Target, Protein yippee-like: PTTMTRGPRSSSYLPRSHRTYSCVHCRAHLARHEELISKSFQGSHGRAYLFNSVVNVGCGPAEQRLLLTGLHSVADIFCESCKTTLGWKYEQAFESSQKYKEGKFIIEMSHMVKENGWD

Starting binder, a 94-residue minibinder: EVKLTKKEKKIIKLAMKGDEKKVKKEVSKMSVEESVKFLRKALKYIKKEGLSIKVILLIYLGVRANYLRKKYEAKKAGGSIPEIEVEVPVSLFQ

Backbone model:
């Protein structure tokens, strides 16, 4: 009983909360709440959230930066739609205790708003 | 433009003299929040004044030592201090 269908073209419509974060300036969707790893970050402009993945963002070039948490290679990220600065992507962390951040994204709270599914 | 307190001016002068121990001692008297704000102010001031990258690196080391120590102490006490990602933009200090 093997199905040979390429399946429904539509993604699965699961009836669950889709709490999201959007660009404060243009309201483009940036991330789903389920992708949030940590709220315990501080960036240049205040509190920041660490996300496993984001959408509708562009990345600048990766550069080595000396952060208070140690040397990292990071790339600035910006809203693809309106070009507002959002935060950065960790490309590499040079200290073992910081490697959990590699491939993850920081968006500063001042650059996003909560949208769908919030109380 | 950049407003430095008397304490902040003292620490920058110590860093200009290369006095790592005294910089660390003075920064250790600050809270984590206070020392991070100082680092941000120092970055702007040192860039504006065209001072050596060595000056900001000494301040960075003092602030980092203070941050790491207090983060450890908070963890021991069952608390936490957030991951603070203040940058020293090394590329700007050719």
């Amino acid at each position: 009983p093997t199905t040979m269908t390429r399946g429904p073209r539509s993604s699965s419509y699961l009836p669950r909360s889709h709490r999201t974060y959007s660009c404060v300036h243009c309201r483009a969707h940036l991330a789903r709440h389920e992708e949030l790893i940590s709220k315990s970050f501080q960036g240049s402009h205040g509190r920041a959230y660490l996300f496993n993945s984001v959408v509708n963002v562009g990345c600048g070039p990766a550069e080595q930066r000396l952060l208070l948490t140690g040397l990292h290679s990071v790339a600035d990220i910006f809203c693809e739609s309106c070009k507002t600065t959002l935060g950065w992507k960790y490309e590499q962390a040079f200290e073992s205790s910081q490697k959990y951040k590699e491939g993850k994204f920081i968006i500063e709270m001042s650059h996003m708003v909560k949208e769908n599914g919030w109380d | 433009e950049v407003k430095l307190t008397k304490k902040e001016k003292k620490i920058i002068k110590l860093a200009m003299k290369g006095d790592e121990k005294k910089v660390k001692k003075e920064v250790s008297k600050m809270s984590v929040e206070e020392s991070v704000k100082f680092l941000r102010k120092a970055l702007k001031y040192i860039k504006k004044e065209g001072l050596s990258i060595k000056v900001i690196l000494l301040i960075y080391l003092g602030v980092r030592a203070n941050y790491l120590r207090k983060k450890y102490e908070a963890k021991k006490a069952g608390g936490s201090i957030p991951e603070i990602e203040v940058e020293v933009p090394v590329s700007l200090f050719q």

The site centred on two target stretches, Ser40 to Gly43 and Arg65 to Thr69, with Trp88, Tyr90, Glu95 and Lys101 nearby. The binder's C-terminal loop ran along both stretches through backbone hydrogen bonds, while its fourth helix set Tyr60, Arg64 and Tyr67 around target Leu68. All structures and binding outcomes here were predicted by computation, and none was measured. Each design was compared with the parent sequence, meaning the best so far, and only improvements were carried forward.

For the E83D and E85Q design, predicted affinity rose relative to the starting binder. In the binder's loop, the shorter Asp83 kept the backbone bonds to target Ser40 and Gln42 and took over the salt bridge to target Lys101 from Glu85. Neutral Gln85 still hydrogen-bonded to target Tyr90 but let go of Phe41 and Thr69. Binder Val90 also gained a backbone bond to target Gln64. The charge may have been better placed at 83, though neither edit was tested alone. This became the parent sequence.

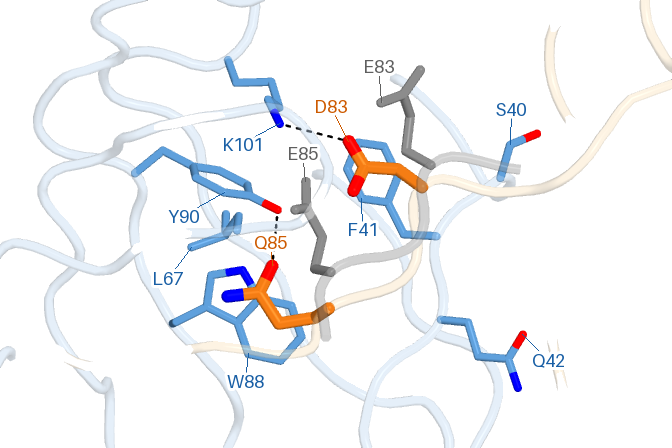
E83D and E85Q beside target Ser40, Phe41, Gln42, Tyr90 and Lys101, with old side chains gray, new ones orange and target residues blue. Here and below, any dashes link polar atoms that lie close in one sampled model; the text counts only contacts that most of the models share.

The I84Y design was a weaker predicted binder than the parent sequence. Ile84, in the same loop, had only grazed target Gln42 and Leu68. The tyrosine lay against Gln42, but binder Pro82 lost target Ser40 and binder Gln85 lost target Leu67, which may have outweighed the gain.

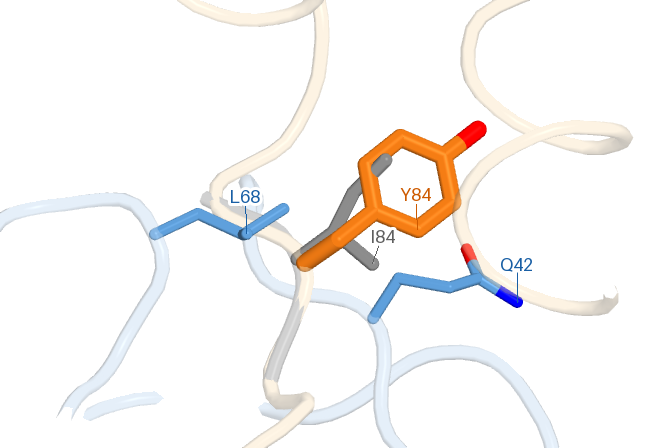
I84Y beside target Gln42 and Leu68.

With K54R in place, modelled binding stayed level. This fourth-helix position kept its positive charge, and neither side chain made lasting contact with the target.

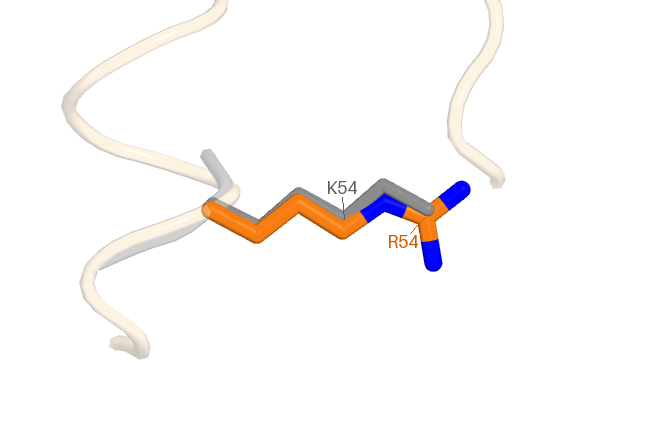
K54R, with no target residue close enough to draw.

For D83Q, computed affinity fell sharply. Glutamine preserved the backbone bonds and hydrogen-bonded to target Gln98, Tyr100 and Lys101, but the salt bridge was gone. Neutral hydrogen bonds were apparently a poor substitute for a carboxylate beside that lysine.

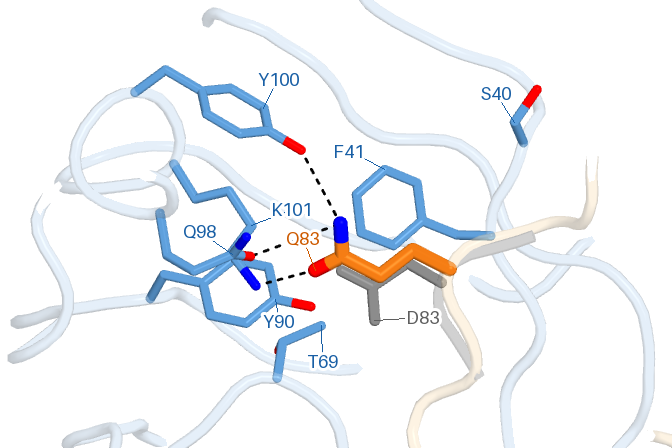
D83Q among target Ser40, Phe41, Gln98, Tyr100 and Lys101.

The V36W design was predicted to be a much weaker binder. Val36, in the binder's third helix, had just brushed target Leu68, whereas tryptophan leaned on Gln42. Packing against Leu68 shifted from binder Arg64 and Val86 to Tyr60 and Val63, suggesting that the bulky ring disturbed the surrounding fit.

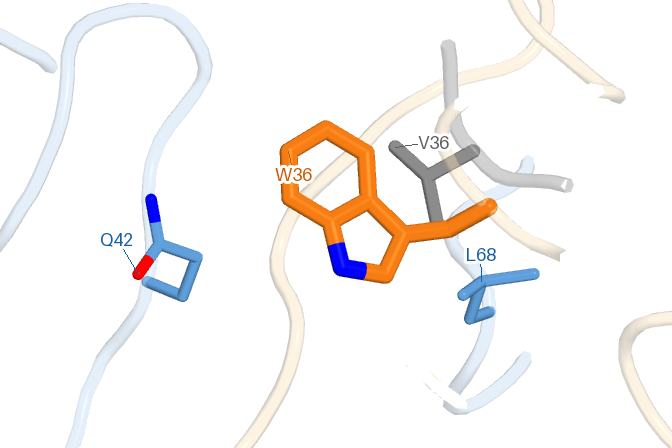
V36W near target Gln42 and Leu68.

With L57Y and R64K in the fourth helix, predicted binding dropped steeply. Position 57 stayed at the fringe of target Leu66. Arg64 had packed against target Leu68 and hydrogen-bonded to its backbone, while lysine scarcely reached it. Losing arginine's longer reach was a plausible cause, though the tyrosine could have contributed.

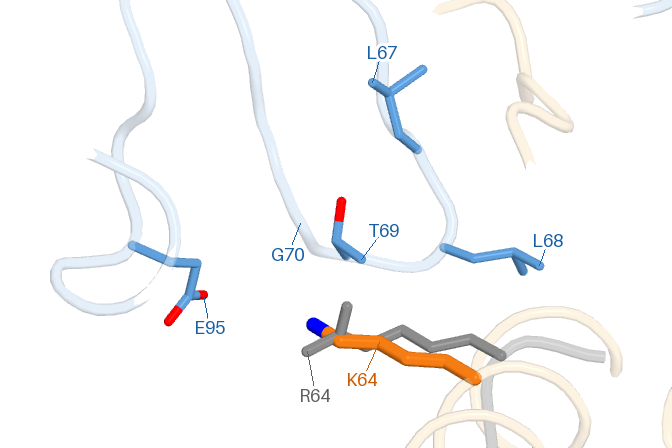
R64K beside target Leu67 to Gly70 and Glu95.

For L43I, K54R and E87H together, modelled affinity rose. Binder positions 43 and 54, both helical, had no persistent target contact. In the loop, His87 traded glutamate's salt bridge with target Arg65 for a hydrogen bond, kept the packing against Arg65 and Leu67, and added Trp88. A ring may suit that partly hydrophobic patch, but its effect was not isolated. All three edits entered the parent sequence.

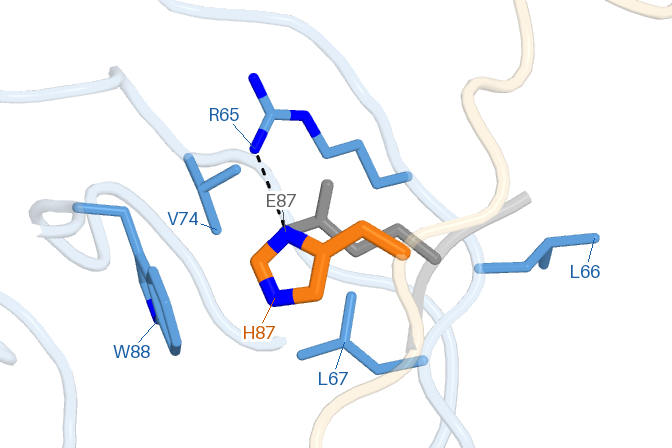
E87H with target Arg65, Leu66, Leu67, Val74 and Trp88.

The design combining D83E, V88S and S91T was a far weaker predicted binder. In the parent's loop, Asp83 had paired with target Lys101, Val88 had bonded backbone to backbone with target Leu66, and Ser91 had skimmed target Glu63. The variant could not be placed reliably on the target, so its contacts offered no explanation.

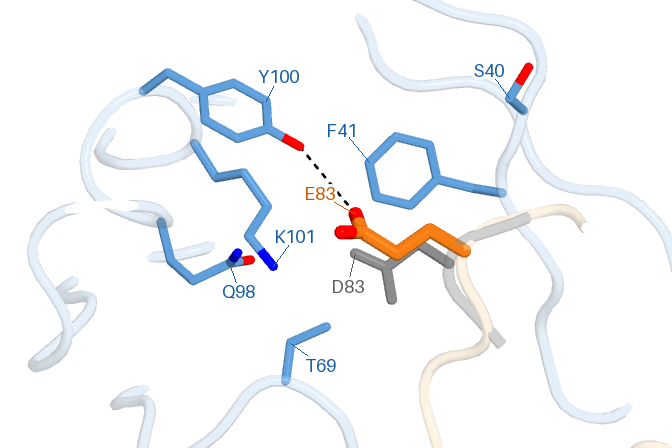
D83E with target Ser40, Phe41, Gln98, Tyr100 and Lys101.

With R64L, V90L and F93Y, computed binding fell heavily. The original binder residues had engaged target Leu68, Gln64 and Leu66 respectively, and Arg64 had also formed a salt bridge with target Glu95. Leucine cannot make arginine's polar contacts, but without a trustworthy structure the cause stayed uncertain.

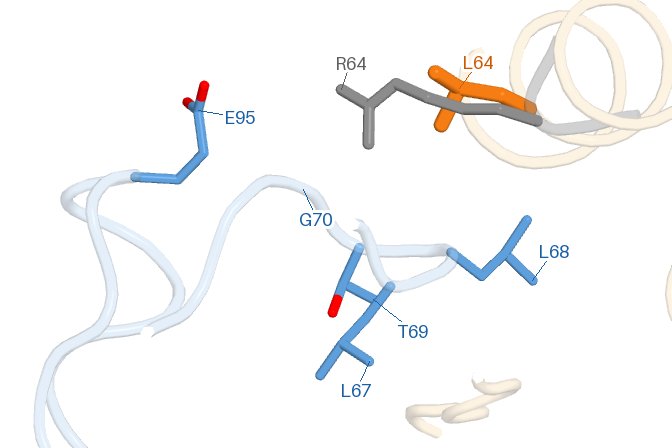
R64L near target Leu67 to Gly70 and Glu95.

For L39K with D83R, predicted affinity plunged. Leu39, in the binder's third helix, had lightly touched target Leu68, and the variant had no dependable binding geometry. Arginine at 83 might be repelled by target Lys101, and a charge at 39 might unsettle the helix packing, but both ideas were conjecture.

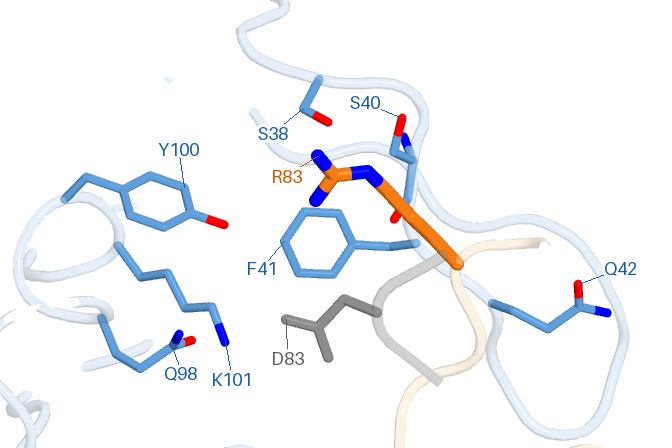
D83R laid onto the parent's pose, near target Ser40, Phe41, Gln42 and Lys101.

The L39A and H87R design was expected to bind far more weakly than the parent sequence. Ala39 lost the faint contact with target Leu68. Arg87 found a salt bridge to target Asp76, but gave up Leu67 and Trp88 and sat close to the positive Arg65. Binder Gln85 also lost its hydrogen bond to target Tyr90. Repulsion and lost packing may both have mattered.

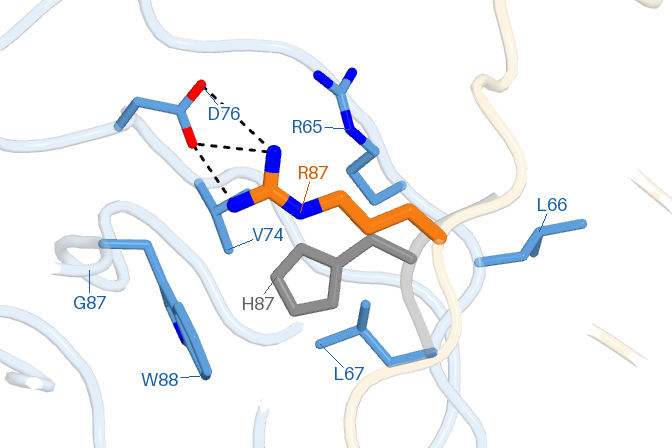
H87R among target Arg65, Leu67, Asp76 and Trp88.

With I84Y made on the current parent sequence, predicted binding rose. Tyrosine again turned a glancing contact with target Gln42 into packing. Binder Pro82 came away from target Ser40 to Gln42, while binder Tyr67 gained target Thr69 and binder Gln85 gained target Phe41. The same edit had hurt before L43I, K54R and E87H arrived, so its value depended on the background, perhaps through how the loop sat. Tyr84 was kept.

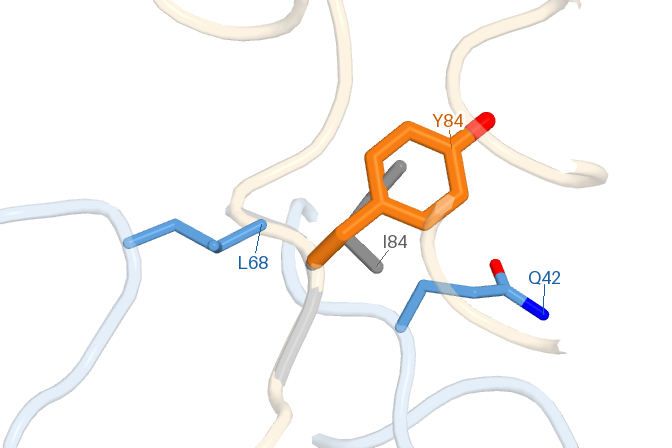
I84Y with target Gln42 and Leu68.

For P89R, computed affinity was about unchanged. The loop proline had hardly met the target, whereas arginine formed salt bridges with target Glu63 and Asp76. It also approached target Arg65, whose like charge may have cancelled the benefit.

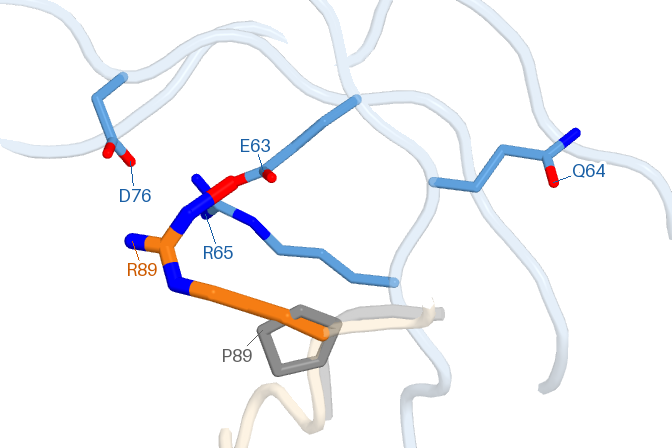
P89R beside target Glu63, Gln64, Arg65 and Asp76.

The L57E and R64H design was a much weaker binder in the prediction. Glu57 lost the marginal contact with target Leu66. His64 kept the hydrogen bond to the backbone of target Leu68, but neither it nor binder Val63 packed against that leucine any longer. The bond alone may have been insufficient, although the new charge at 57 could share the blame.

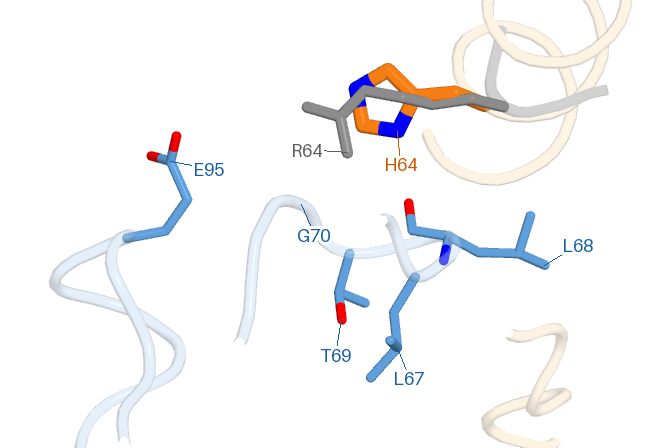
R64H with target Leu67 to Gly70 and Glu95.

With E1G and E33N in place, modelled binding held steady. Neither the binder's N-terminus nor this third-helix position engaged the target consistently, before or after.

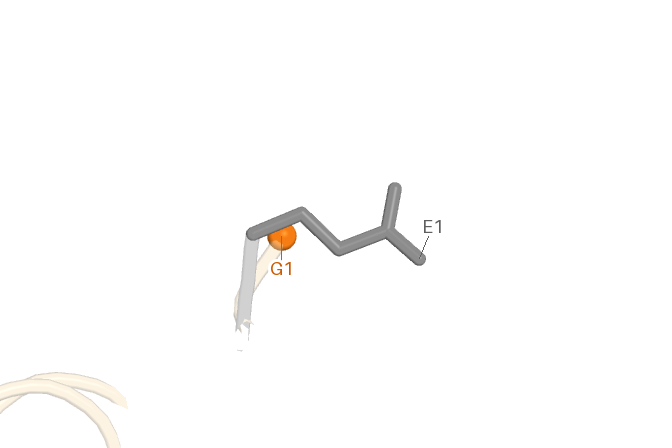
E1G, with no target residue near enough to show.

For D83P, predicted affinity fell a long way. Proline rested against target Ser40 and Phe41 and kept the backbone bond to Gln42. Having neither an amide hydrogen nor a charge, it lost the backbone bond to Ser40 and the salt bridge to Lys101, which probably explained much of the drop. Binder Tyr60 and Val63 also slipped off target Leu68.

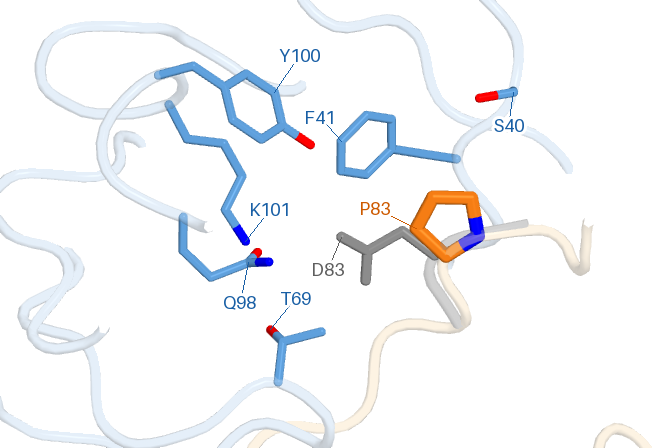
D83P beside target Ser40, Phe41, Tyr100 and Lys101.

The R64F and Y67L design was computed to be a far weaker binder. Both new helix residues still packed against target Leu68, but position 64 lost its hydrogen bond to that residue's backbone and position 67 lost target Thr69. Hydrophobic contact alone seemed not to satisfy this target loop.

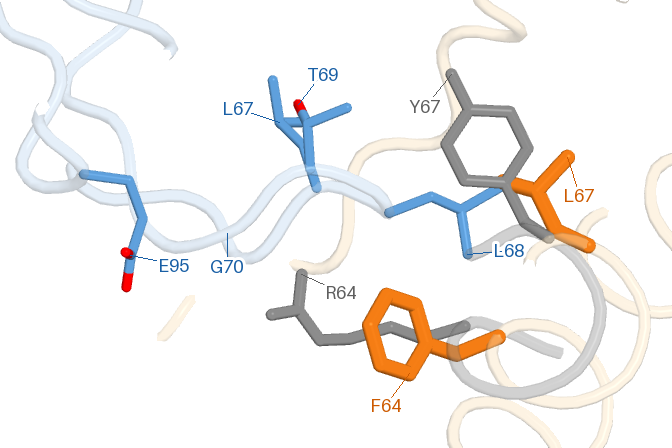
R64F and Y67L around target Leu67 to Gly70 and Glu95.

The best design overall carried L43I, K54R, E83D, I84Y, E85Q and E87H. It was predicted to bind far better than the starting binder, with a confidently modelled interface.

Final sequence: EVKLTKKEKKIIKLAMKGDEKKVKKEVSKMSVEESVKFLRKAIKYIKKEGLSIRVILLIYLGVRANYLRKKYEAKKAGGSIPDYQVHVPVSLFQ

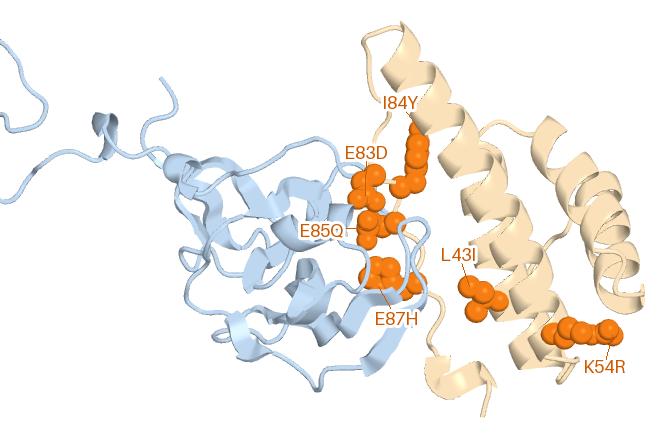
The final complex, with the target pale blue, the binder pale orange and side chains that differ from the start as orange spheres.

For this target, the predictions favored an extended binder loop making backbone bonds to target Ser40, Gln42, Leu66 and Gln64 from positions 83, 85, 88 and 90. The preferred loop had aspartate at 83 facing target Lys101, glutamine at 85 reaching target Tyr90, and histidine at 87 against target Arg65, Leu67 and Trp88, though the latter two were never tested singly. Tyrosine at 84 helped only in the later background. On the helix, the predictions favored binder Tyr60, Val63 and Tyr67 around target Leu68, with arginine at 64 supplying both packing and a hydrogen bond.

They argued against removing the charge or backbone amide hydrogen at 83 and against tryptophan at 36. Replacing Arg64 or putting arginine at 87 also fared badly, always alongside other edits. Extra salt bridges from 89, and edits made solely away from the interface, brought no predicted gain.